# Reading a nanobody interface on a Lactococcus Panacea domain

The target is a Panacea domain-containing protein from Lactococcus, and the sequence here may be just one domain of it.

Target sequence: MYYKSMNIADYFVKSSIKQNIEINNLKLQKLLYYFYAKKLVEGEENPFDEKFEKWQYGPVLPSIYHSYKQFGGFDISEIPAHYFFDVEENEFKSYEFDENSLTSELRSEIDKFIQAFKEYDSFSLVEKTHQHDEWRNAEQLINMGVKNLEYDDKATAEYFKNNPKEQLWSQQVKN

The site combines helices and loops. It includes an aromatic cluster of Trp55, Tyr57 and Tyr65, a loop running from Gly72 to Phe74, and helical surface from Phe123 to Met144. The binder is a nanobody of 113 residues, with three binding loops, CDR1 to CDR3, on a supporting framework.

Starting binder: QVQLVESGGGLVQPGRSLRLSCAASGYIFSGFPMAWYRQAPGKQRELVASILGPSYTKYADSVKGRFTISRDNGKNTVYLQMNSLKPEDTAVYYCNVGFEDYWGQGTQVTVSS

Structure prediction before any mutation:
């Protein structure tokens, strides 16, 4: 049950649609990952209540991936209905996006963050994340199909601090 | 439902070529990542090649320079051109859709004199 992660992801989708910036599930996962990195570099805690995993095509929040997979490789056109299995109550439950759970400051930060990434396509972001130490060092295990390989908050923060050019949210995209 | 159908496998002599095809149907389109894996008897399945877009492909070290992955967006089909085949390339080859756990049934490639 990952309400914080889902609300943030849903807002990324809402804001992208409102700004007419194309977004699919692959790009969404990469945007969330870079946002996670940004918060850590700024000395804040992980804003998500779920860990990123190391998948073949880069970092993924599994619950968010599964909630948006109905769009396949197509652009996400709306925030979908979210359903999850509540283990404690042994039943499926629905979830609705709660925009008011996010402060106006966080929403504004996300709006600007999305704009900074408008020129990056999903494939280029995957390629960049494959070059990051945490993913690259796990590549052999990932290629063998080992599951549940997680990103570490401290390692992620240290990597981006030591490699400021990888902080794409702070770079100007030039022709 | 996503369906993946591999074809083009067979028995060939060392040094020859084969072209594998993977036809995808359902919700899979040109923007969706696709990959080829292989599994030899008694070994773990391994990534052979993946394609995300026209300018981003990845290859296992053992096949670099010999194998080429490509896709035909109009036919929703991914290809694996396998040149200079070696006995070590003998395996069942599987097509996979990247983020999903969709796999084809596999196609046997046997390289033997």
């Amino acid at each position: 049950m990952y309400y914080k992660s889902m609300n943030i992801a849903d807002y990324f989708v809402k804001s992208s649609i409102k700004q007419n910036i194309e977004i699919n599930n692959l790009k969404l996962q990469k945007l969330l990952y870079y946002f996670y990195a940004k918060k850590l570099v700024e000395g804040e805690e992980n804003p998500f209540d779920e860990k990123f995993e190391k998948w073949q095509y880069g970092p993924v929040l599994p619950s968010i991936y599964h909630s948006y997979k109905q769009f396949g490789g197509f652009d996400i056109s709306e925030i979908p209905a979210h359903y999850f299995f509540d283990v404690e109550e042994n039943e499926f439950k629905s979830y609705e996006f709660d925009e008011n759970s996010l402060t106006s400051e966080l929403r504004s930060e996300i709006d600007k963050f999305i704009q900074a990434f408008k020129e990056y396509d999903s494939f280029s972001l995957v390629e960049k994340t494959h070059q990051h130490d945490e993913w690259r060092n796990a590549e052999q295990l990932i290629n063998m199909g080992v599951k549940n390989l997680e990103y570490d908050d401290k390692a992620t923060a240290e990597y981006f601090k030591n490699n400021p050019k990888e902080q794409l949210w702070s770079q100007q995209v030039k022709n | 439902q996503v369906q993946l159908v591999e074809s083009g496998g067979g028995l060939v002599q060392p040094g020859r070529s084969l072209r594998l095809s993977c036809a995808a149907s359902g919700y899979i389109f040109s923007g969706f990542p696709m990959a080829w894996y292989r599994q030899a008897p008694g070994k773990q399945r391994e990534l052979v090649a993946s394609i995300l877009g026209p300018s981003y492909t990845k290859y296992a070290d053992s096949v670099k320079g010999r194998f080429t992955i490509s896709r035909d967006n109009g036919k929703n089909t991914v290809y694996l051109q396998m040149n200079s085949l070696k006995p070590e390339d003998t395996a069942v080859y599987y097509c996979n859709v990247g983020f999903e756990d969709y796999w084809g049934q596999g196609t046997q490639v046997t390289v033997s004199s």

Residues are numbered sequentially along each chain, not by an antibody scheme. All structures and binding effects here are computed rather than measured, and they may be mistaken. Each mutant makes one change to the best design so far and is compared with it.

## The loops facing Tyr57, Phe123 and Lys69

The binder's Pro33, in CDR1, rests against the target's Tyr57. How would you describe the impact on binding of tyrosine in place of Pro33?

Prediction: Negative, most likely. The mutant cannot be placed reliably on the target, so its contacts are unknown. Proline is compact and stiffens a loop, and a large aromatic ring may both crowd Tyr57 and remove that support. Pro33 stays.

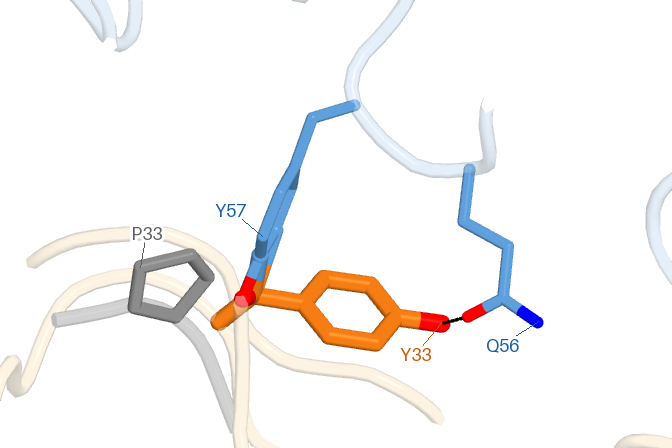
Tyrosine in place of Pro33 near the target's Gln56 and Tyr57, with the old side chain gray, the new one orange and target residues blue. Only one of the repeated predictions is pictured each time, with dashes for its possible hydrogen bonds; the description keeps to bonds found in a majority of the models.

Gly53, in the binder's CDR2, just grazes the target's Phe123. If we put aspartate in place of Gly53, do we lose affinity?

Prediction: Yes, affinity is expected to fall, and no dependable pose emerges. A negative charge is probably a poor neighbor for a nonpolar ring, and the loop may need glycine's flexibility. Gly53 stays.

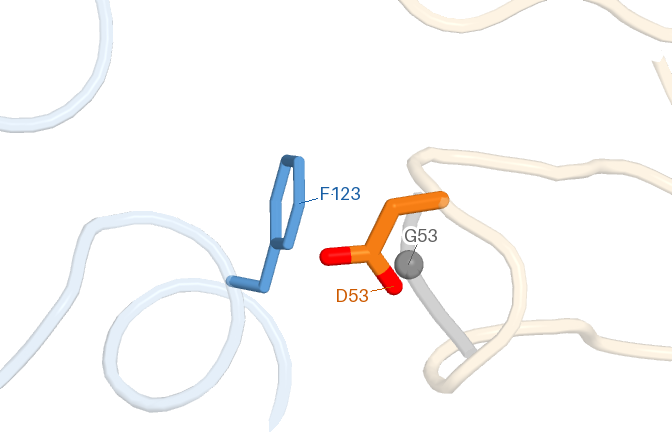
Aspartate in place of Gly53, with the target's Phe123.

Glu100, in the binder's CDR3, lies against the target's Tyr65, hydrogen bonds to it and forms a salt bridge with Lys69. How does the mutant with arginine in place of Glu100 stack up against the best design so far?

Prediction: Roughly level. The binder adopts a different pose, in which Arg100 has no lasting contact with the target. The rearrangement may compensate for the reversed charge, which suggests that the salt bridge is dispensable. With no gain, Glu100 stays.

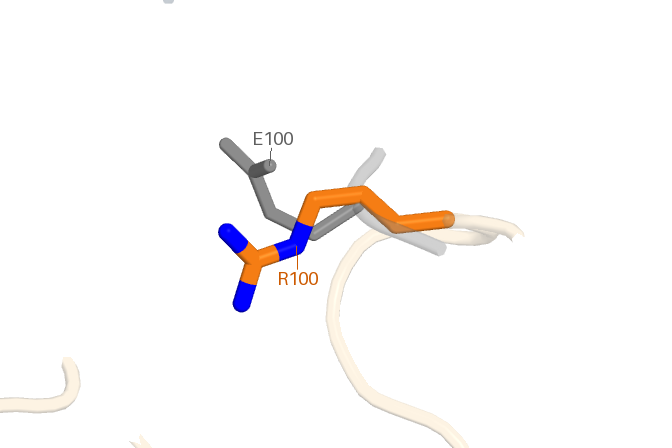
Arginine in place of Glu100, with the old binder laid onto the new pose and no target residue close enough to draw.

The binder's Gly98, also in CDR3, brushes the target's Tyr57. Does alanine in place of Gly98 make it bind more tightly or more loosely?

Prediction: More loosely, and the model settles on no trustworthy pose. Even a methyl group may be too much here, or the loop may need a backbone shape that glycine adopts more easily. Gly98 stays.

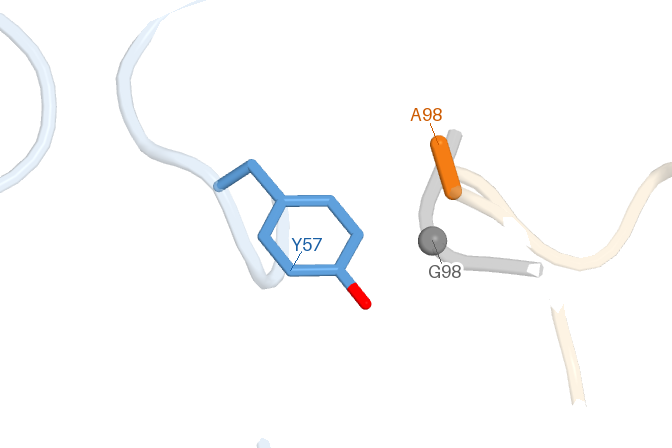
Alanine in place of Gly98, with the target's Tyr57.

## The Phe74 edge and the aromatic cluster

Tyr27, in the binder's CDR1, makes only glancing contact with the target's Phe74. What impact on binding would you expect from methionine in place of Tyr27?

Prediction: Negligible, most likely. Met27 finds no persistent partner on the target, but in this design there is probably little contact to lose. Tyr27 stays.

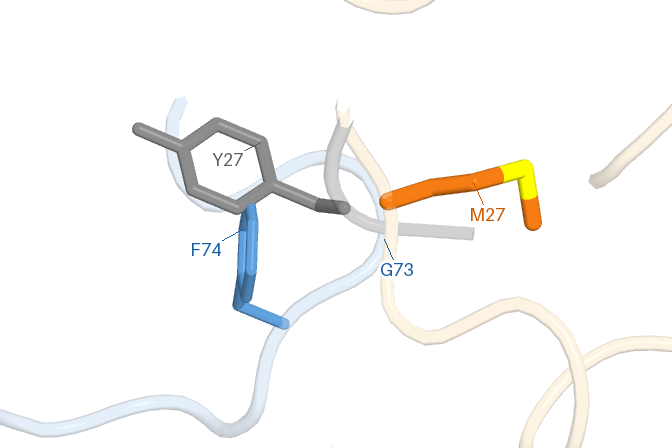
Methionine in place of Tyr27 near the target's Gly73 and Phe74, with the old binder laid onto the new pose.

Phe99, in the binder's CDR3, nestles among the target's Leu26, Trp55, Tyr57, Val60 and Tyr65. If we put tryptophan in place of Phe99, do we lose affinity?

Prediction: No, we gain a great deal of modelled affinity. Trp99 meets the same residues, so new partners do not explain the gain. Its indole may fit this largely aromatic pocket better, and it adds a polar NH group without adding charge. Trp99 is carried forward.

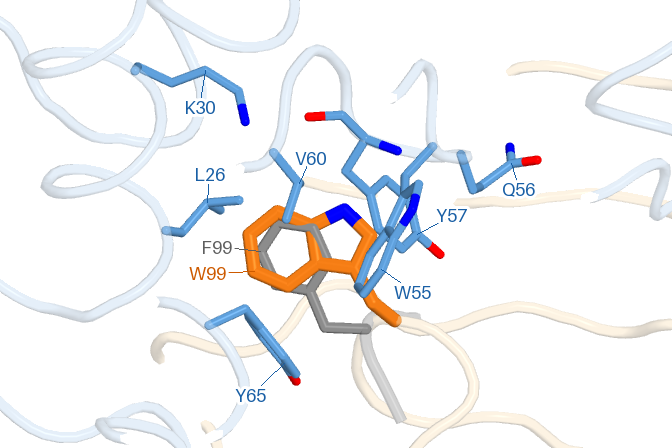
Tryptophan in place of Phe99 among the target's Leu26, Lys30, Trp55, Gln56, Tyr57, Val60 and Tyr65.

Gly31, in the binder's CDR1, skims the target's Phe123. How does the mutant with glutamine in place of Gly31 compare on binding with the best design so far?

Prediction: Far ahead of it. Gln31 still only skims Phe123, and the differences lie elsewhere. The binder's Lys58 now leans on the target's His130, and its Asp61 hydrogen bonds to Gln140. Meanwhile its Glu100 loses a salt bridge with Lys147 and its Asp101 a hydrogen bond to Tyr65, both present in the preceding design. Replacing a flexible glycine may steady CDR1 and reseat the binder, though the contacts give no clear explanation. Gln31 is carried forward alongside Trp99.

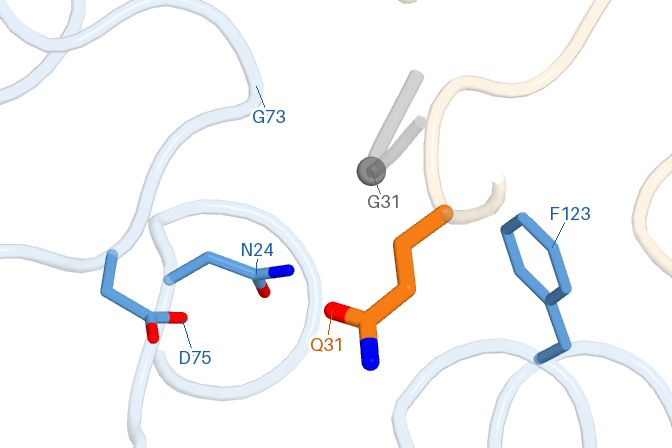
Glutamine in place of Gly31, with the target's Asn24, Gly73, Asp75 and Phe123.

In this updated design, the binder's Tyr27 sits firmly against the target's Phe74. Does leucine in place of Tyr27 give tighter or looser binding?

Prediction: Looser. Leu27 does not hold on to the target, and the binder's Phe29 and Phe32 also leave Phe74, while Ile28 moves onto it. In CDR3, Trp99 loses the target's Trp55 but gains a backbone hydrogen bond to Tyr65, and Glu100 meets Gly72. Tyr27 now seems to organize a group of rings around Phe74, a role it may have lacked when methionine was tried. It stays.

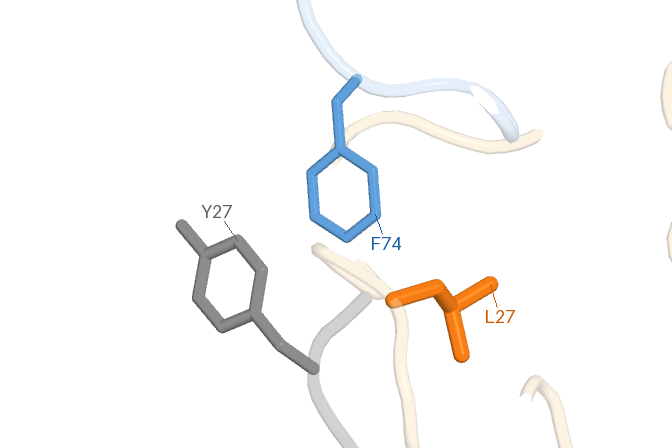
Leucine in place of Tyr27 near the target's Phe74, with the old binder laid onto the new pose.

Phenylalanine has the ring with which the binder's Tyr27 meets the target's Phe74, without the hydroxyl. How would you describe the impact of phenylalanine in place of Tyr27?

Prediction: Negative, most likely. Phe27 also fails to stay in contact, and again the binder's Ile28 takes over from Phe29 and Phe32 at Phe74. A ring alone appears insufficient. The hydroxyl may help position the loop, although it shows no hydrogen bond to the target. Tyr27 stays.

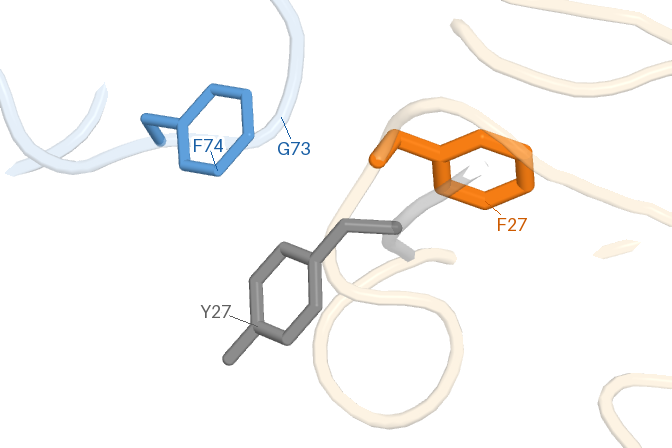
Phenylalanine in place of Tyr27 near the target's Gly73 and Phe74, with the old binder laid onto the new pose.

The binder's Trp99 now contacts the target's Asn25 and Gln29 as well as Leu26, Trp55, Tyr57, Val60 and Tyr65. If we put lysine in place of Trp99, do we lose affinity?

Prediction: Yes, computed affinity falls sharply, and no credible pose is found. Burying a positive charge is costly without an acidic partner, and none of these target residues offers one, which is the likely trouble. Trp99 stays.

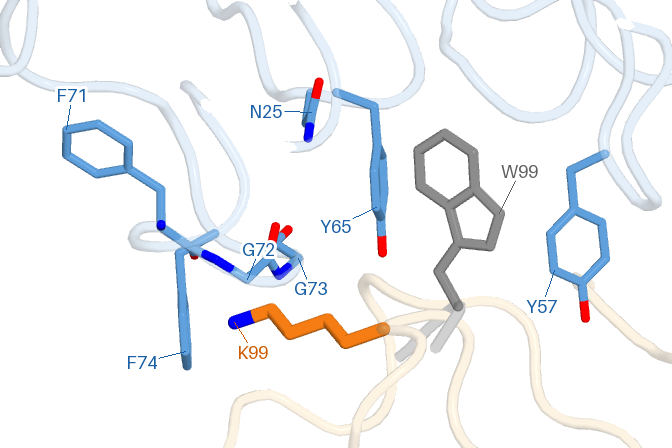
Lysine in place of Trp99, laid onto the earlier design's pose, with the target's Asn25, Tyr57, Tyr65 and Phe71 to Phe74.

Starting again from the binder's Trp99 in that pocket, how does the mutant with glutamine in place of Trp99 stack up?

Prediction: Ahead of the best design so far. Gln99 gives up several contacts but keeps the target's Trp55, Tyr57 and Tyr65, and a backbone hydrogen bond forms with Tyr65. Elsewhere, the binder's Pro33 reaches the target's Leu26, Glu46 reaches Met144 and Ser50 reaches Tyr57. Filling the pocket is apparently not the whole story. A flat, uncharged amide can lie against aromatic rings, and its smaller size may let the rest of the binder settle closer. Gln99 is carried forward with Gln31.

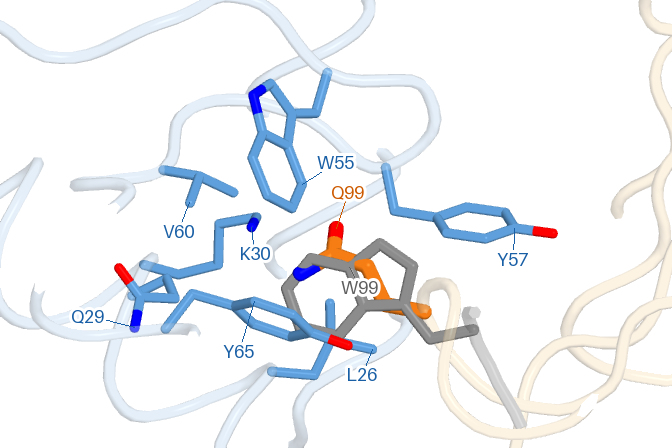
Glutamine in place of Trp99 among the target's Leu26, Gln29, Lys30, Trp55, Tyr57, Val60 and Tyr65.

## The binder residues around Tyr57

Met34, in the binder's CDR1, is only marginally in touch with the target's Tyr57. Would leucine in place of Met34 tighten or loosen binding?

Prediction: Neither; it is expected to bind about as well. Leu34 remains just as marginal. The binder's Glu100 regains its salt bridge with the target's Lys147, while Phe29 loses Phe74 and Ser50 loses Tyr57. Position 34 probably serves the nanobody's own core, where a similar nonpolar residue will do. Met34 stays.

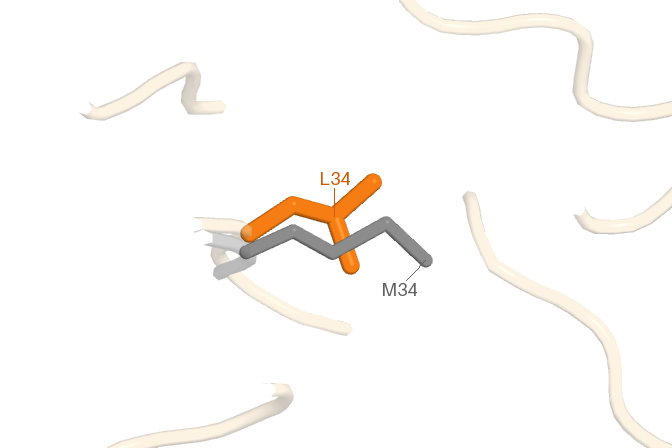
Leucine in place of Met34, with no target residue close enough to draw.

Leu52, in the binder's CDR2, fits against the target's Tyr57, Phe123 and Val126. How would you describe the impact of tryptophan in place of Leu52?

Prediction: Strongly negative, most likely. Trp52 keeps Tyr57 and Phe123 but trades Val126 for Leu26, and the pose shifts. The binder's Tyr27 and Phe29 leave the target's Phe74, and Phe32 leaves Gly73. New contacts form from the binder's Gln31 to Phe74, Gln44 to Met144 and Tyr56 to Phe123, but they do not appear to compensate. The indole is probably too bulky and levers the binder out of position. Leu52 stays.

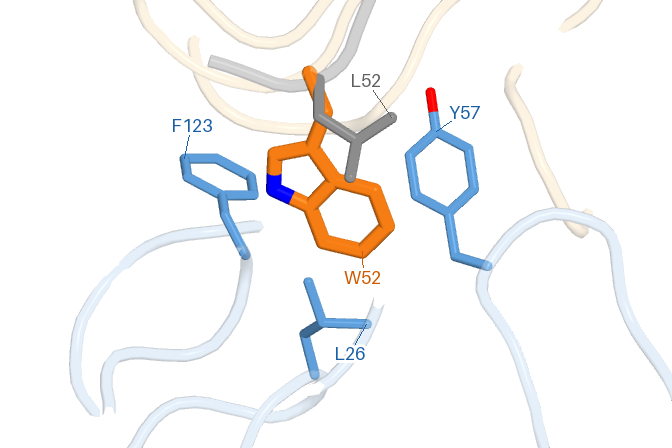
Tryptophan in place of Leu52 near the target's Leu26, Tyr57 and Phe123, with the old binder laid onto the new pose.

At that same nonpolar patch, if we put valine in place of the binder's Leu52, do we lose affinity?

Prediction: No, modelled affinity is about the same. Val52 retains the target's Tyr57, Phe123 and Val126, although the binder's Ser50 loses Tyr57 and Asp101 loses Gly72. The patch seems to accept a slightly smaller aliphatic group far more readily than a large ring. Leu52 stays.

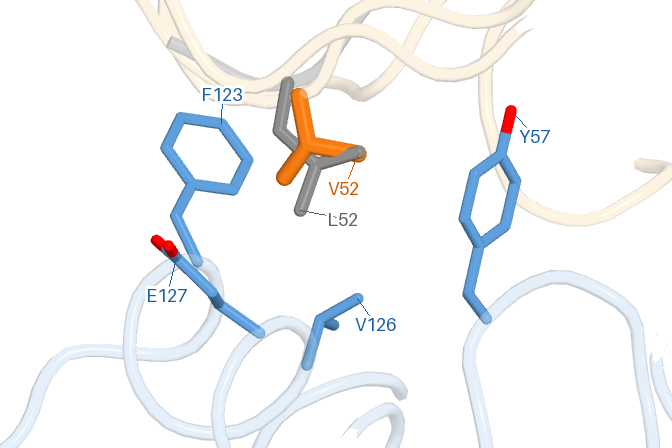
Valine in place of Leu52, with the target's Tyr57, Phe123, Val126 and Glu127.

The binder's Gln99 lies against the target's Trp55, Tyr57 and Tyr65, with a backbone hydrogen bond to Tyr65. How does the mutant with leucine in place of Gln99 stack up against the best design so far?

Prediction: Behind it. Leu99 keeps Tyr57, Tyr65 and the backbone bond, but exchanges Trp55 for Leu26. The binder's Tyr102 also loses its contact and hydrogen bond with the target's Gly72. Glutamine and tryptophan both carry a flat, neutral group with an NH, which leucine and phenylalanine lack. That may be what the pocket prefers, although no side-chain hydrogen bond confirms it. Gln99 stays.

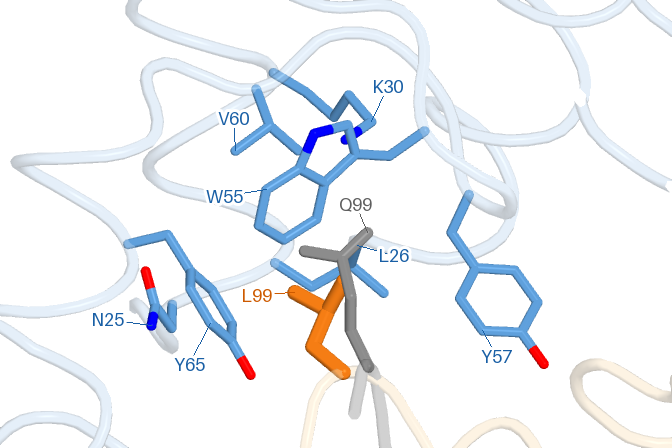
Leucine in place of Gln99 among the target's Asn25, Leu26, Lys30, Trp55, Tyr57, Val60 and Tyr65.

## What this target wants from a binder

The best design overall has glutamine in place of both Gly31 and Phe99. It is predicted to bind far better than the starting nanobody, and its interface is modelled with confidence.

Final binder: QVQLVESGGGLVQPGRSLRLSCAASGYIFSQFPMAWYRQAPGKQRELVASILGPSYTKYADSVKGRFTISRDNGKNTVYLQMNSLKPEDTAVYYCNVGQEDYWGQGTQVTVSS

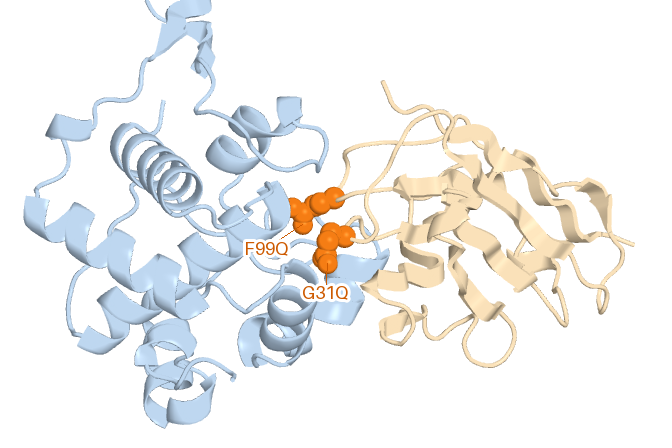
The whole final complex, with the target pale blue, the binder pale orange and the side chains that differ from the start as orange spheres.

At the center, the predictions favor an uncharged, partly polar side chain at binder position 99, facing the target's Trp55, Tyr57 and Tyr65. Glutamine does best there, and tryptophan beats phenylalanine. They also favor a modest aliphatic residue, leucine or valine, at binder position 52 against Tyr57, Phe123 and Val126. In CDR1 they favor glutamine at 31, probably for an indirect reason, and tyrosine at 27, which joins Phe29 and Phe32 around the target's Phe74.

The modelled interface also rests on binder residues that are never varied here. Tyr56 hydrogen bonds to the target's His130, Lys58 forms a salt bridge with Glu139, framework Leu47 pairs backbones with Asn143, and Tyr102 holds Gly72. Binder positions 34 and 100 appear more forgiving, on the evidence of one substitution each.

The predictions argue most strongly against lysine at binder position 99 and tryptophan at 52. They also disfavor leucine at 99 and leucine or phenylalanine at 27, and they favor keeping the compact Pro33, Gly53 and Gly98, where each larger replacement tried leaves the binder without a reliable pose.